# Design review: a minibinder against a HicB-like antitoxin domain

This site asks a binder to satisfy the backbone hydrogen bonds of an exposed strand, cover the hydrophobic side chains around it, and accommodate glutamates and glutamines on the neighboring helices. The target is a HicB-like antitoxin domain-containing protein from Oscillatoriophycideae. All structures and binding outcomes here are predictions from a modeled interface, not measurements.

Target sequence: MTYYIATVHKDTDSDYGVQFYDFPGCITAEETIEATQIIAQEALIGHINLMVADGDEIPVPSSLETILSDSDHQDAIAFLVIHIPDKTFNRINT

Starting 89-residue binder: DYIGFILKPKTPEAKELIKKVAKEFDELIPKIVGAGSREKAAEIIVEFFEELLGAKSVDYTTRFDPEYENLILRVTYPDLEFIFILFNN

Structure prediction before any mutation:
Amino acid sequence: MTYYIATVHKDTDSDYGVQFYDFPGCITAEETIEATQIIAQEALIGHINLMVADGDEIPVPSSLETILSDSDHQDAIAFLVIHIPDKTFNRINT
Amino acid sequence: DYIGFILKPKTPEAKELIKKVAKEFDELIPKIVGAGSREKAAEIIVEFFEELLGAKSVDYTTRFDPEYENLILRVTYPDLEFIFILFNN
Repeated sequence: MTYYIATVHKDTDSDYGVQFYDFPGCITAEETIEATQIIAQEALIGHINLMVADGDEIPVPSSLETILSDSDHQDAIAFLVIHIPDKTFNRINT
Repeated sequence: DYIGFILKPKTPEAKELIKKVAKEFDELIPKIVGAGSREKAAEIIVEFFEELLGAKSVDYTTRFDPEYENLILRVTYPDLEFIFILFNN
């Protein structure tokens, strides 16, 4: 069982922006926090699928401790625990 | 199966408490994902905070949000507060 922590960011009149500490290019935005968790999981699965196809190494999930210590993420208003099915990391889907 | 949380530090002293919670947080996640219900996940979260920070210092409430069907768990400690969103999915 593998999970990654996403950070949620919002300015006064913006959507909820979701970023992944371990995947800098994986970003989504949604109007409600409820929509963000489903869309963020789908986006990360797709991002990992592309990385696996390209032969890229998949980052080990960073802990909440690590993420909170990084100043670039101190403005997060919320955090999401995003579960990634183990099959996502396999090139063979049977 | 999905969880989110909001972290509200109240004082500068919260920084050390946040480090303490964050250090153990990764051990919490498999337990709440595997809890079988959001109500059981909430119980596990409360026990985690009570063991880590002391049961006498931790206050908590739960609320069901009928609009989104989420269970909202608020955990309050003198210098910080966590609001857990236990999603219906």

Initially, binder I3 and F5 pair backbone to backbone with target V81 and F79. The binder's first helix lies against target M1, Y3 and S63 through E65, while its fourth strand places F87 against target E34, Q37 and L80. Each round modifies the parent sequence, meaning the best design so far, and is compared with it.

## Round 1: I18->M, Y68->H, I85->H, F87->Y

Together, these substitutions are predicted to impair binding. Binder M18 gains contact with target L68, H68 stays against target E34, and position 85 remains marginal. In the shifted pose, binder Y87 keeps target E34 but loses Q37 and L80. Its hydroxyl may suit that partly hydrophobic surface poorly, though its effect is not isolated.

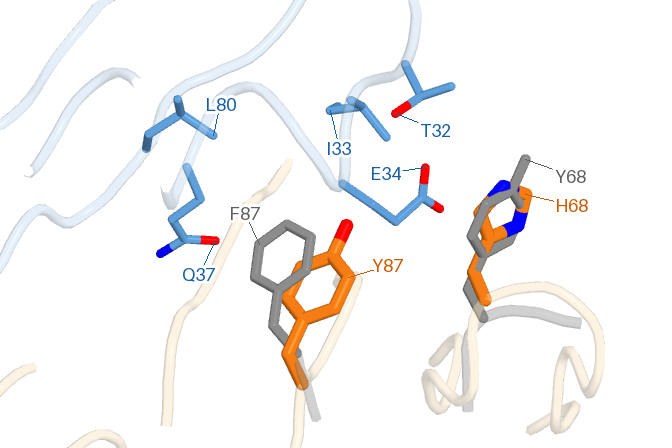
F87->Y and Y68->H, with old side chains gray, new ones orange, and target T32, I33, E34, Q37 and L80 blue. Here and below, any dashes link polar atoms that lie close in one sampled model; some don't hold up in repeat predictions, and the text doesn't count them.

## Round 2: Y2->H

Predicted affinity is higher, and H2 enters the parent sequence. The loop tyrosine lies against target Q37 and Q41, hydrogen bonding only to Q41. Histidine bonds to both and also reaches target I82 and H83. Its compact ring, able to donate and accept hydrogen bonds, plausibly fits these amides better.

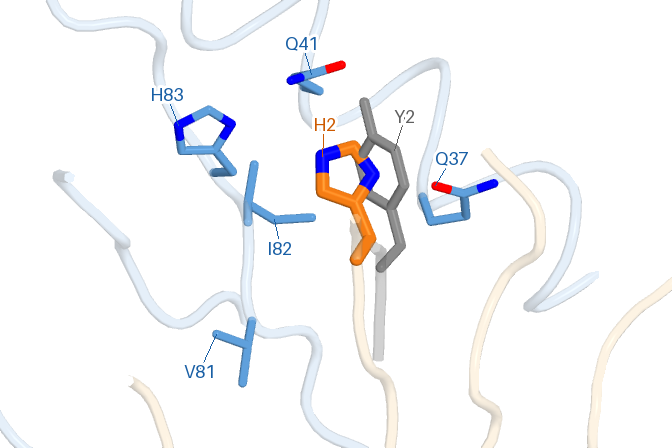
Y2->H beside target Q37, Q41, I82 and H83.

## Round 3: F5->S

This variant ranks far lower. Binder F5, in the first strand, covers target L64 and F79 and pairs with the F79 backbone. Serine holds no lasting contact, the pose moves, and binder H2 loses target Q41 and I82. Serine has the same backbone groups, so the pairing probably depends on side-chain support.

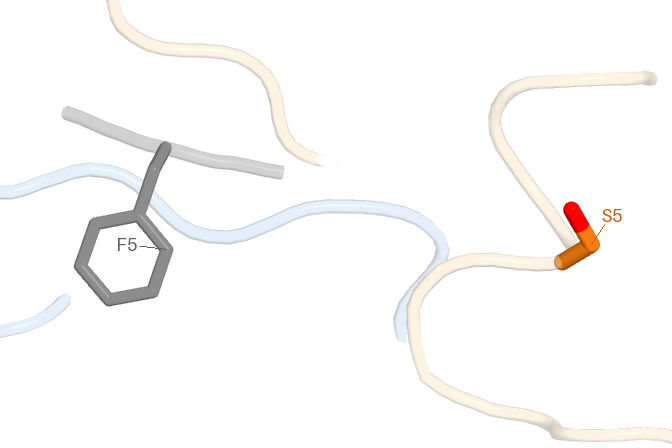
F5->S, with the old binder superimposed on the new pose.

## Round 4: D26->E

Predicted binding is much stronger, and E26 is carried forward. Both acids sit against target S63, so local contacts do not explain the gain. The binder repositions: F5 now pairs with target V81, L7 with target F79, and I6 meets target I33, while H2 gives up its glutamine hydrogen bonds. The benefit may come from this two-residue slide in strand pairing.

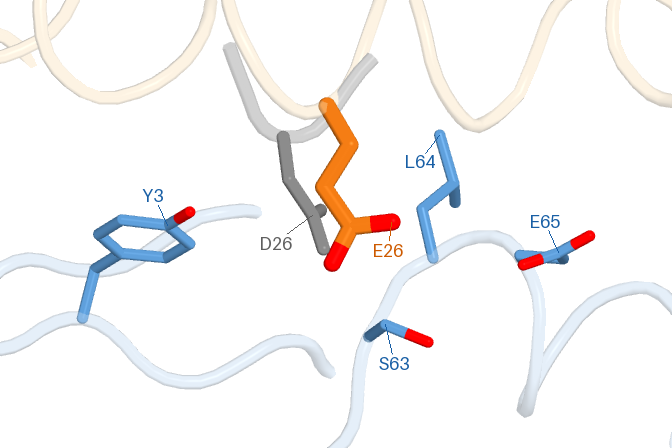
D26->E near target Y3, S63, L64 and E65.

## Round 5: A22->E, F25->Y, E26->K, N70->M

The combination is predicted to diminish binding sharply, and no reliable pose emerges. In the parent sequence, A22, F25 and E26 touch target E65, L64 and S63, respectively, and N70 hydrogen bonds to target Q37. An acid facing target E65, a reversed charge or the lost amide could each contribute.

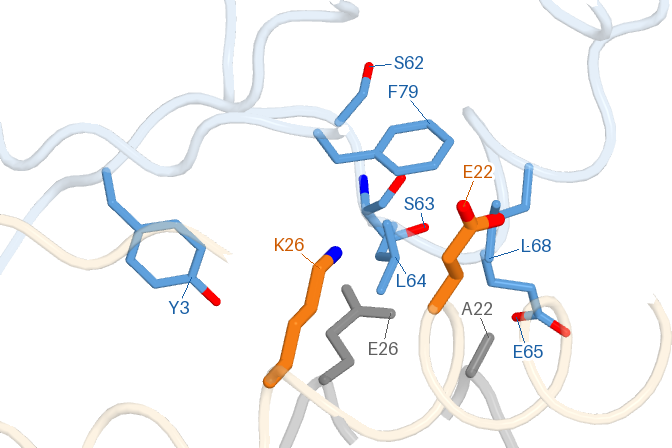
E26->K and A22->E overlaid on the earlier pose, near target S63, L64 and E65.

## Round 6: F25->D

Predicted affinity is essentially unchanged, so the parent sequence stays. Aspartate loses the phenylalanine's contact with target L64, but binder A22 and I29 pick up that leucine. These helix neighbors may compensate for the missing ring.

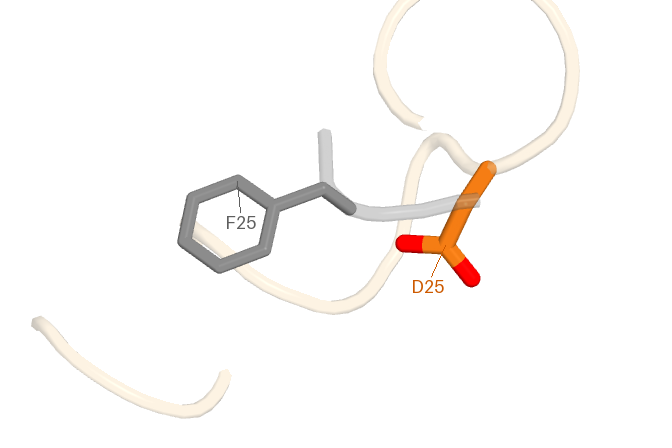
F25->D, with the old binder aligned to the new pose.

## Round 7: V33->E

Predicted binding is far weaker. Binder V33, on the first helix, rests against target M1 and H83, whereas glutamate only grazes M1. The pose changes, and binder H2 also loses target H83. A charged side chain seems a poor replacement for compact nonpolar packing here.

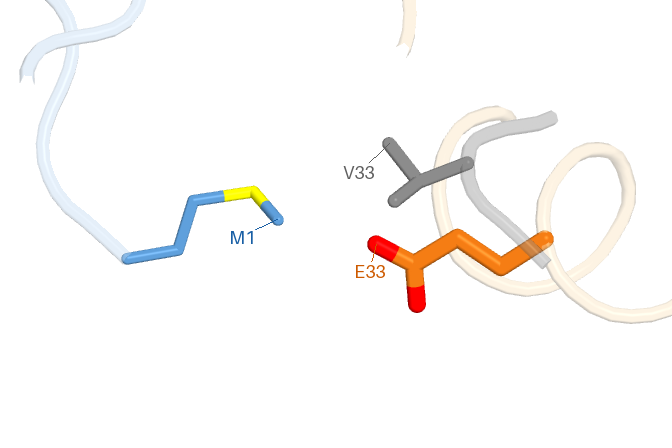
V33->E near target M1, with the old binder placed on the new pose.

## Round 8: H2->M, P9->S, I29->V, F87->L

The design ranks much lower. Binder M2 trades target H83 for Q37, S9 loses target F79, and V29 retains target Y3. Binder L87 leaves the target Q37, L80 and I82 patch, and F5 no longer pairs with target V81 in the altered pose. Lost hydrophobic coverage is a likely cause, but no single substitution can be blamed.

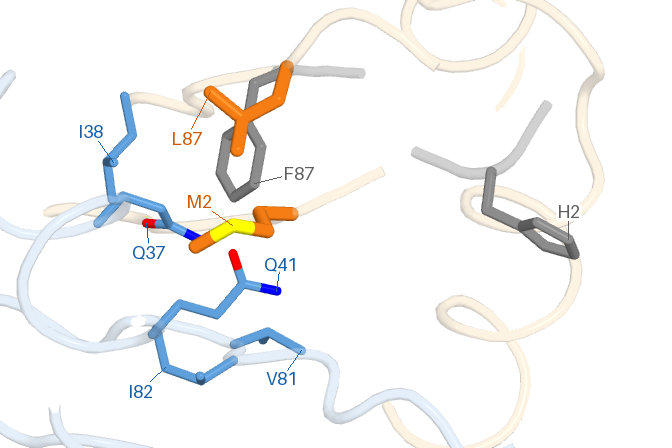
H2->M and F87->L near target Q37, Q41 and I82, with the old binder on the new pose.

## Round 9: N89->D

Predicted binding holds about level, and N89 stays. At the binder's C terminus, aspartate still hydrogen bonds to target Q41 and the H83 backbone, although its own backbone bond to Q41 disappears. Similar shapes and a shared ability to accept hydrogen bonds probably explain the tolerance.

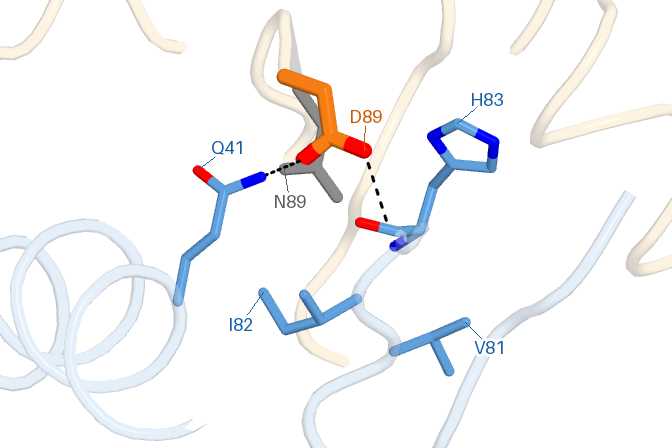
N89->D beside target Q41 and H83.

## Round 10: I6->R, L7->R, Y68->W, N89->I

Predicted affinity is far lower, and the binder cannot be placed with confidence. In the parent sequence, I6 covers target I33 and L80, and L7 pairs with target F79, so arginines would bring charge into a hydrophobic region. The other substitutions remove binder side chains that hydrogen bond to target T32, Q41 and H83. Any of these could matter.

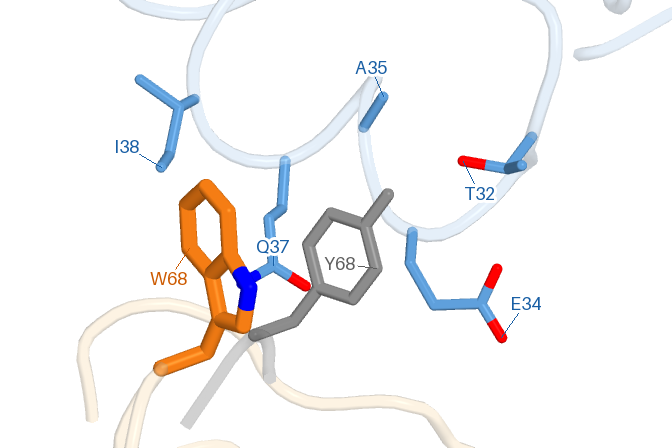
Y68->W overlaid on the earlier pose, near target T32, E34, A35 and Q37.

## Round 11: I6->V

The variant ranks about the same and is not kept. Valine retains target I33 but no longer reaches L80, while binder K19 gains target L68. It remains branched, nonpolar and suited to a strand, which may be enough here.

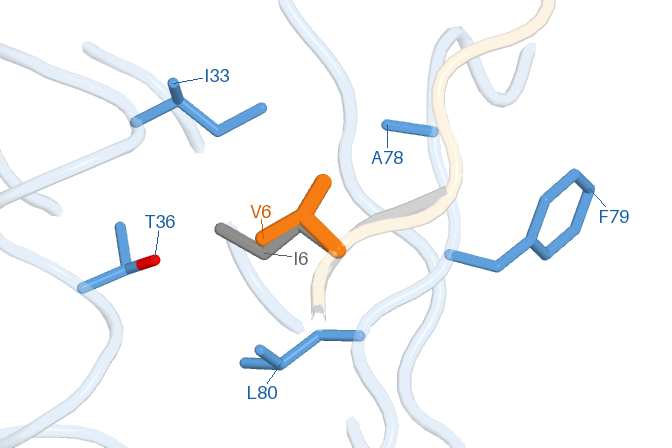
I6->V beside target I33 and L80.

## Round 12: K8->I, E26->D, I85->L, N89->Q

This set is predicted to improve binding, and all four substitutions join the parent sequence. Binder D26 hydrogen bonds to the backbone of target L64 and E65, apparently capping the start of that helix despite E65's like charge. Binder I8 keeps target I33 and A78, now without lysine's charge. Binder L85 stays peripheral, and Q89 holds target H83 but loses Q41.

Aspartate ranks below glutamate in round 4, so its value may depend on the pose, or the other substitutions may supply this gain.

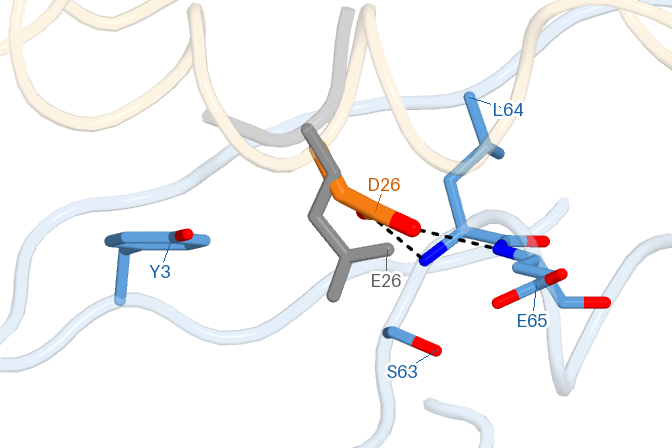
E26->D beside target S63, L64 and E65.

## Round 13: G34->A, D65->N, N70->A, F87->Y

These changes are predicted to impair binding severely. Binder A34 and N65 make no stable contact, and removing the charge near target E34 does not rescue the set. Binder A70 loses the hydrogen bond to target Q37, and Y87 moves from target Q37, L80 and I82 to I38 and Q41 as the binder shifts. Either loss could be responsible.

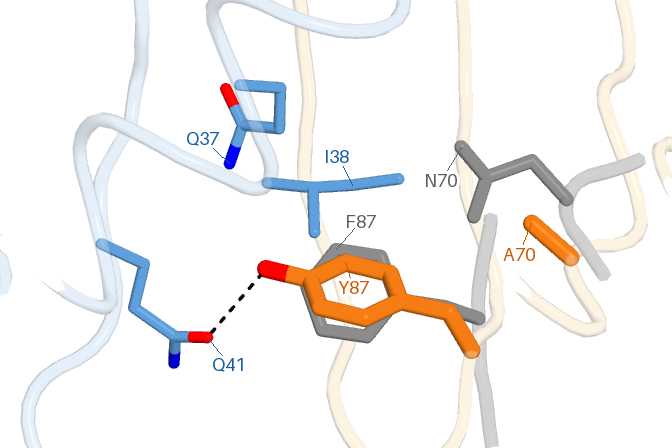
F87->Y and N70->A near target Q37, I38 and Q41, with the old binder on the new pose.

## Round 14: D26->T

Predicted affinity hardly moves, and D26 remains. Threonine keeps target S63 and the hydrogen bond to the E65 backbone, but loses the one to L64. Relief of charge repulsion may offset the less complete cap.

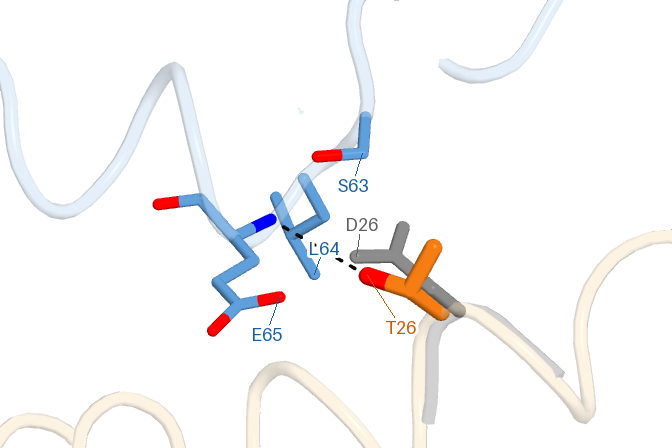
D26->T beside target S63, L64 and E65.

## Round 15: I29->F, K56->S, N70->A, Q89->D

Predicted binding is much weaker. Binder F29 adds target M1 and H83 to Y3 and V81, but the pose shifts. Binder A70 and D89 lose their hydrogen bonds, and position 56 stays off the interface. D89 alone is tolerated in round 9, which points tentatively to the bulky ring or the missing N70 amide.

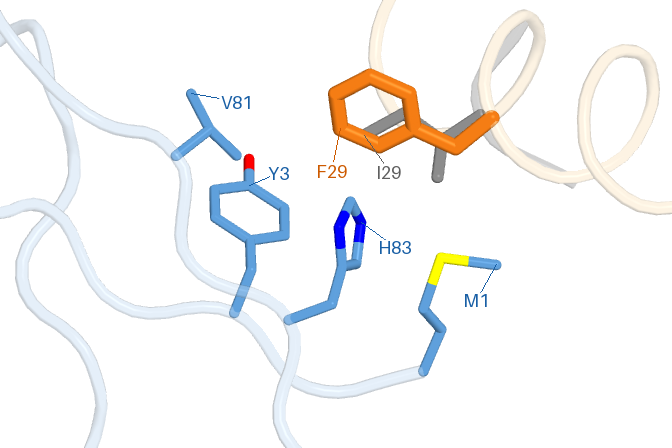
I29->F among target M1, Y3, V81 and H83, with the old binder on the new pose.

## Round 16: F87->T

This single substitution is predicted to diminish binding greatly. Threonine loses target Q37, L80 and I82, and the binder's helix gives up contacts with target L64 and E65 as the pose changes. A small polar residue probably cannot span the patch. Binder R63 gains a salt bridge to target E34, as in rounds 3 and 7, again without making up the loss.

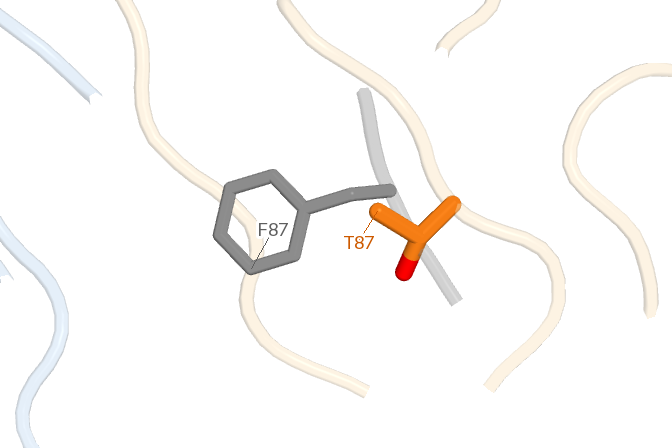
F87->T, with the old binder superimposed on the new pose.

## Round 17: A22->E, F25->V, I29->T, P30->I

The altered helix ranks lower. Binder E22 exchanges contact with target E65 for a hydrogen bond to the L64 backbone. Binder V25 moves from target L64 to Y3, while T29 and I30 leave target Y3 for M1. Binder L7 and I8 lose their packing against target F79 and A78, suggesting that reshaping the helix face also unsettles the strand.

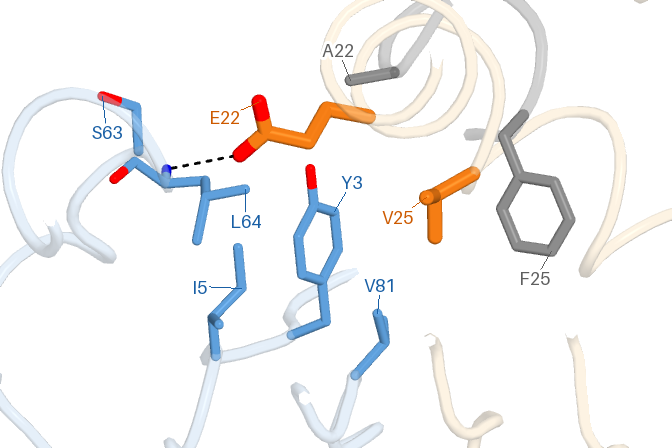
A22->E and F25->V near target Y3, L64 and V81, with the old binder on the new pose.

## The final design

The best design comes from round 12 and ranks far higher than the start, with a confidently predicted interface. It carries Y2->H, K8->I, I85->L and N89->Q, and position 26 is back to aspartate.

Final sequence: DHIGFILIPKTPEAKELIKKVAKEFDELIPKIVGAGSREKAAEIIVEFFEELLGAKSVDYTTRFDPEYENLILRVTYPDLEFIFLLFNQ

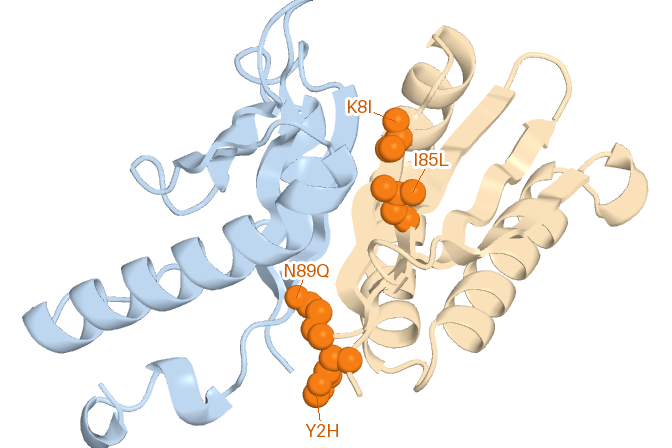
The final complex, with the target pale blue, the binder pale orange, and side chains that differ from the start as orange spheres.

## What this target wants

The predictions favor a hydrophobic binder strand, with F5 and L7 paired to target V81 and F79, and branched nonpolar residues at 6 and 8 against target I33. They also favor phenylalanine at binder position 87, over target Q37, L80 and I82. Every variant replacing it ranks lower, although only threonine is tested alone.

On the binder helix, the favored arrangement has aliphatic I29 against target Y3 and V81, and V33 against target M1 and H83. Binder position 26 accepts aspartate or threonine as a hydrogen-bond partner for the start of the target helix, and glutamate also does well in an earlier background. Binder F25 is dispensable when changed alone.

Polar binder residues line the rim: Y68 bonds to target T32, N70 to target Q37, and an amide or acid at 89 to the target H83 backbone. Histidine is preferred to tyrosine at binder position 2 in the starting pose.

The clearest things to avoid are small polar residues at binder positions 5 and 87 and glutamate at 33. Arginines in the first strand, lysine at 26, extra bulk at 29 and loss of N70 are also suspect, though they appear only alongside other substitutions.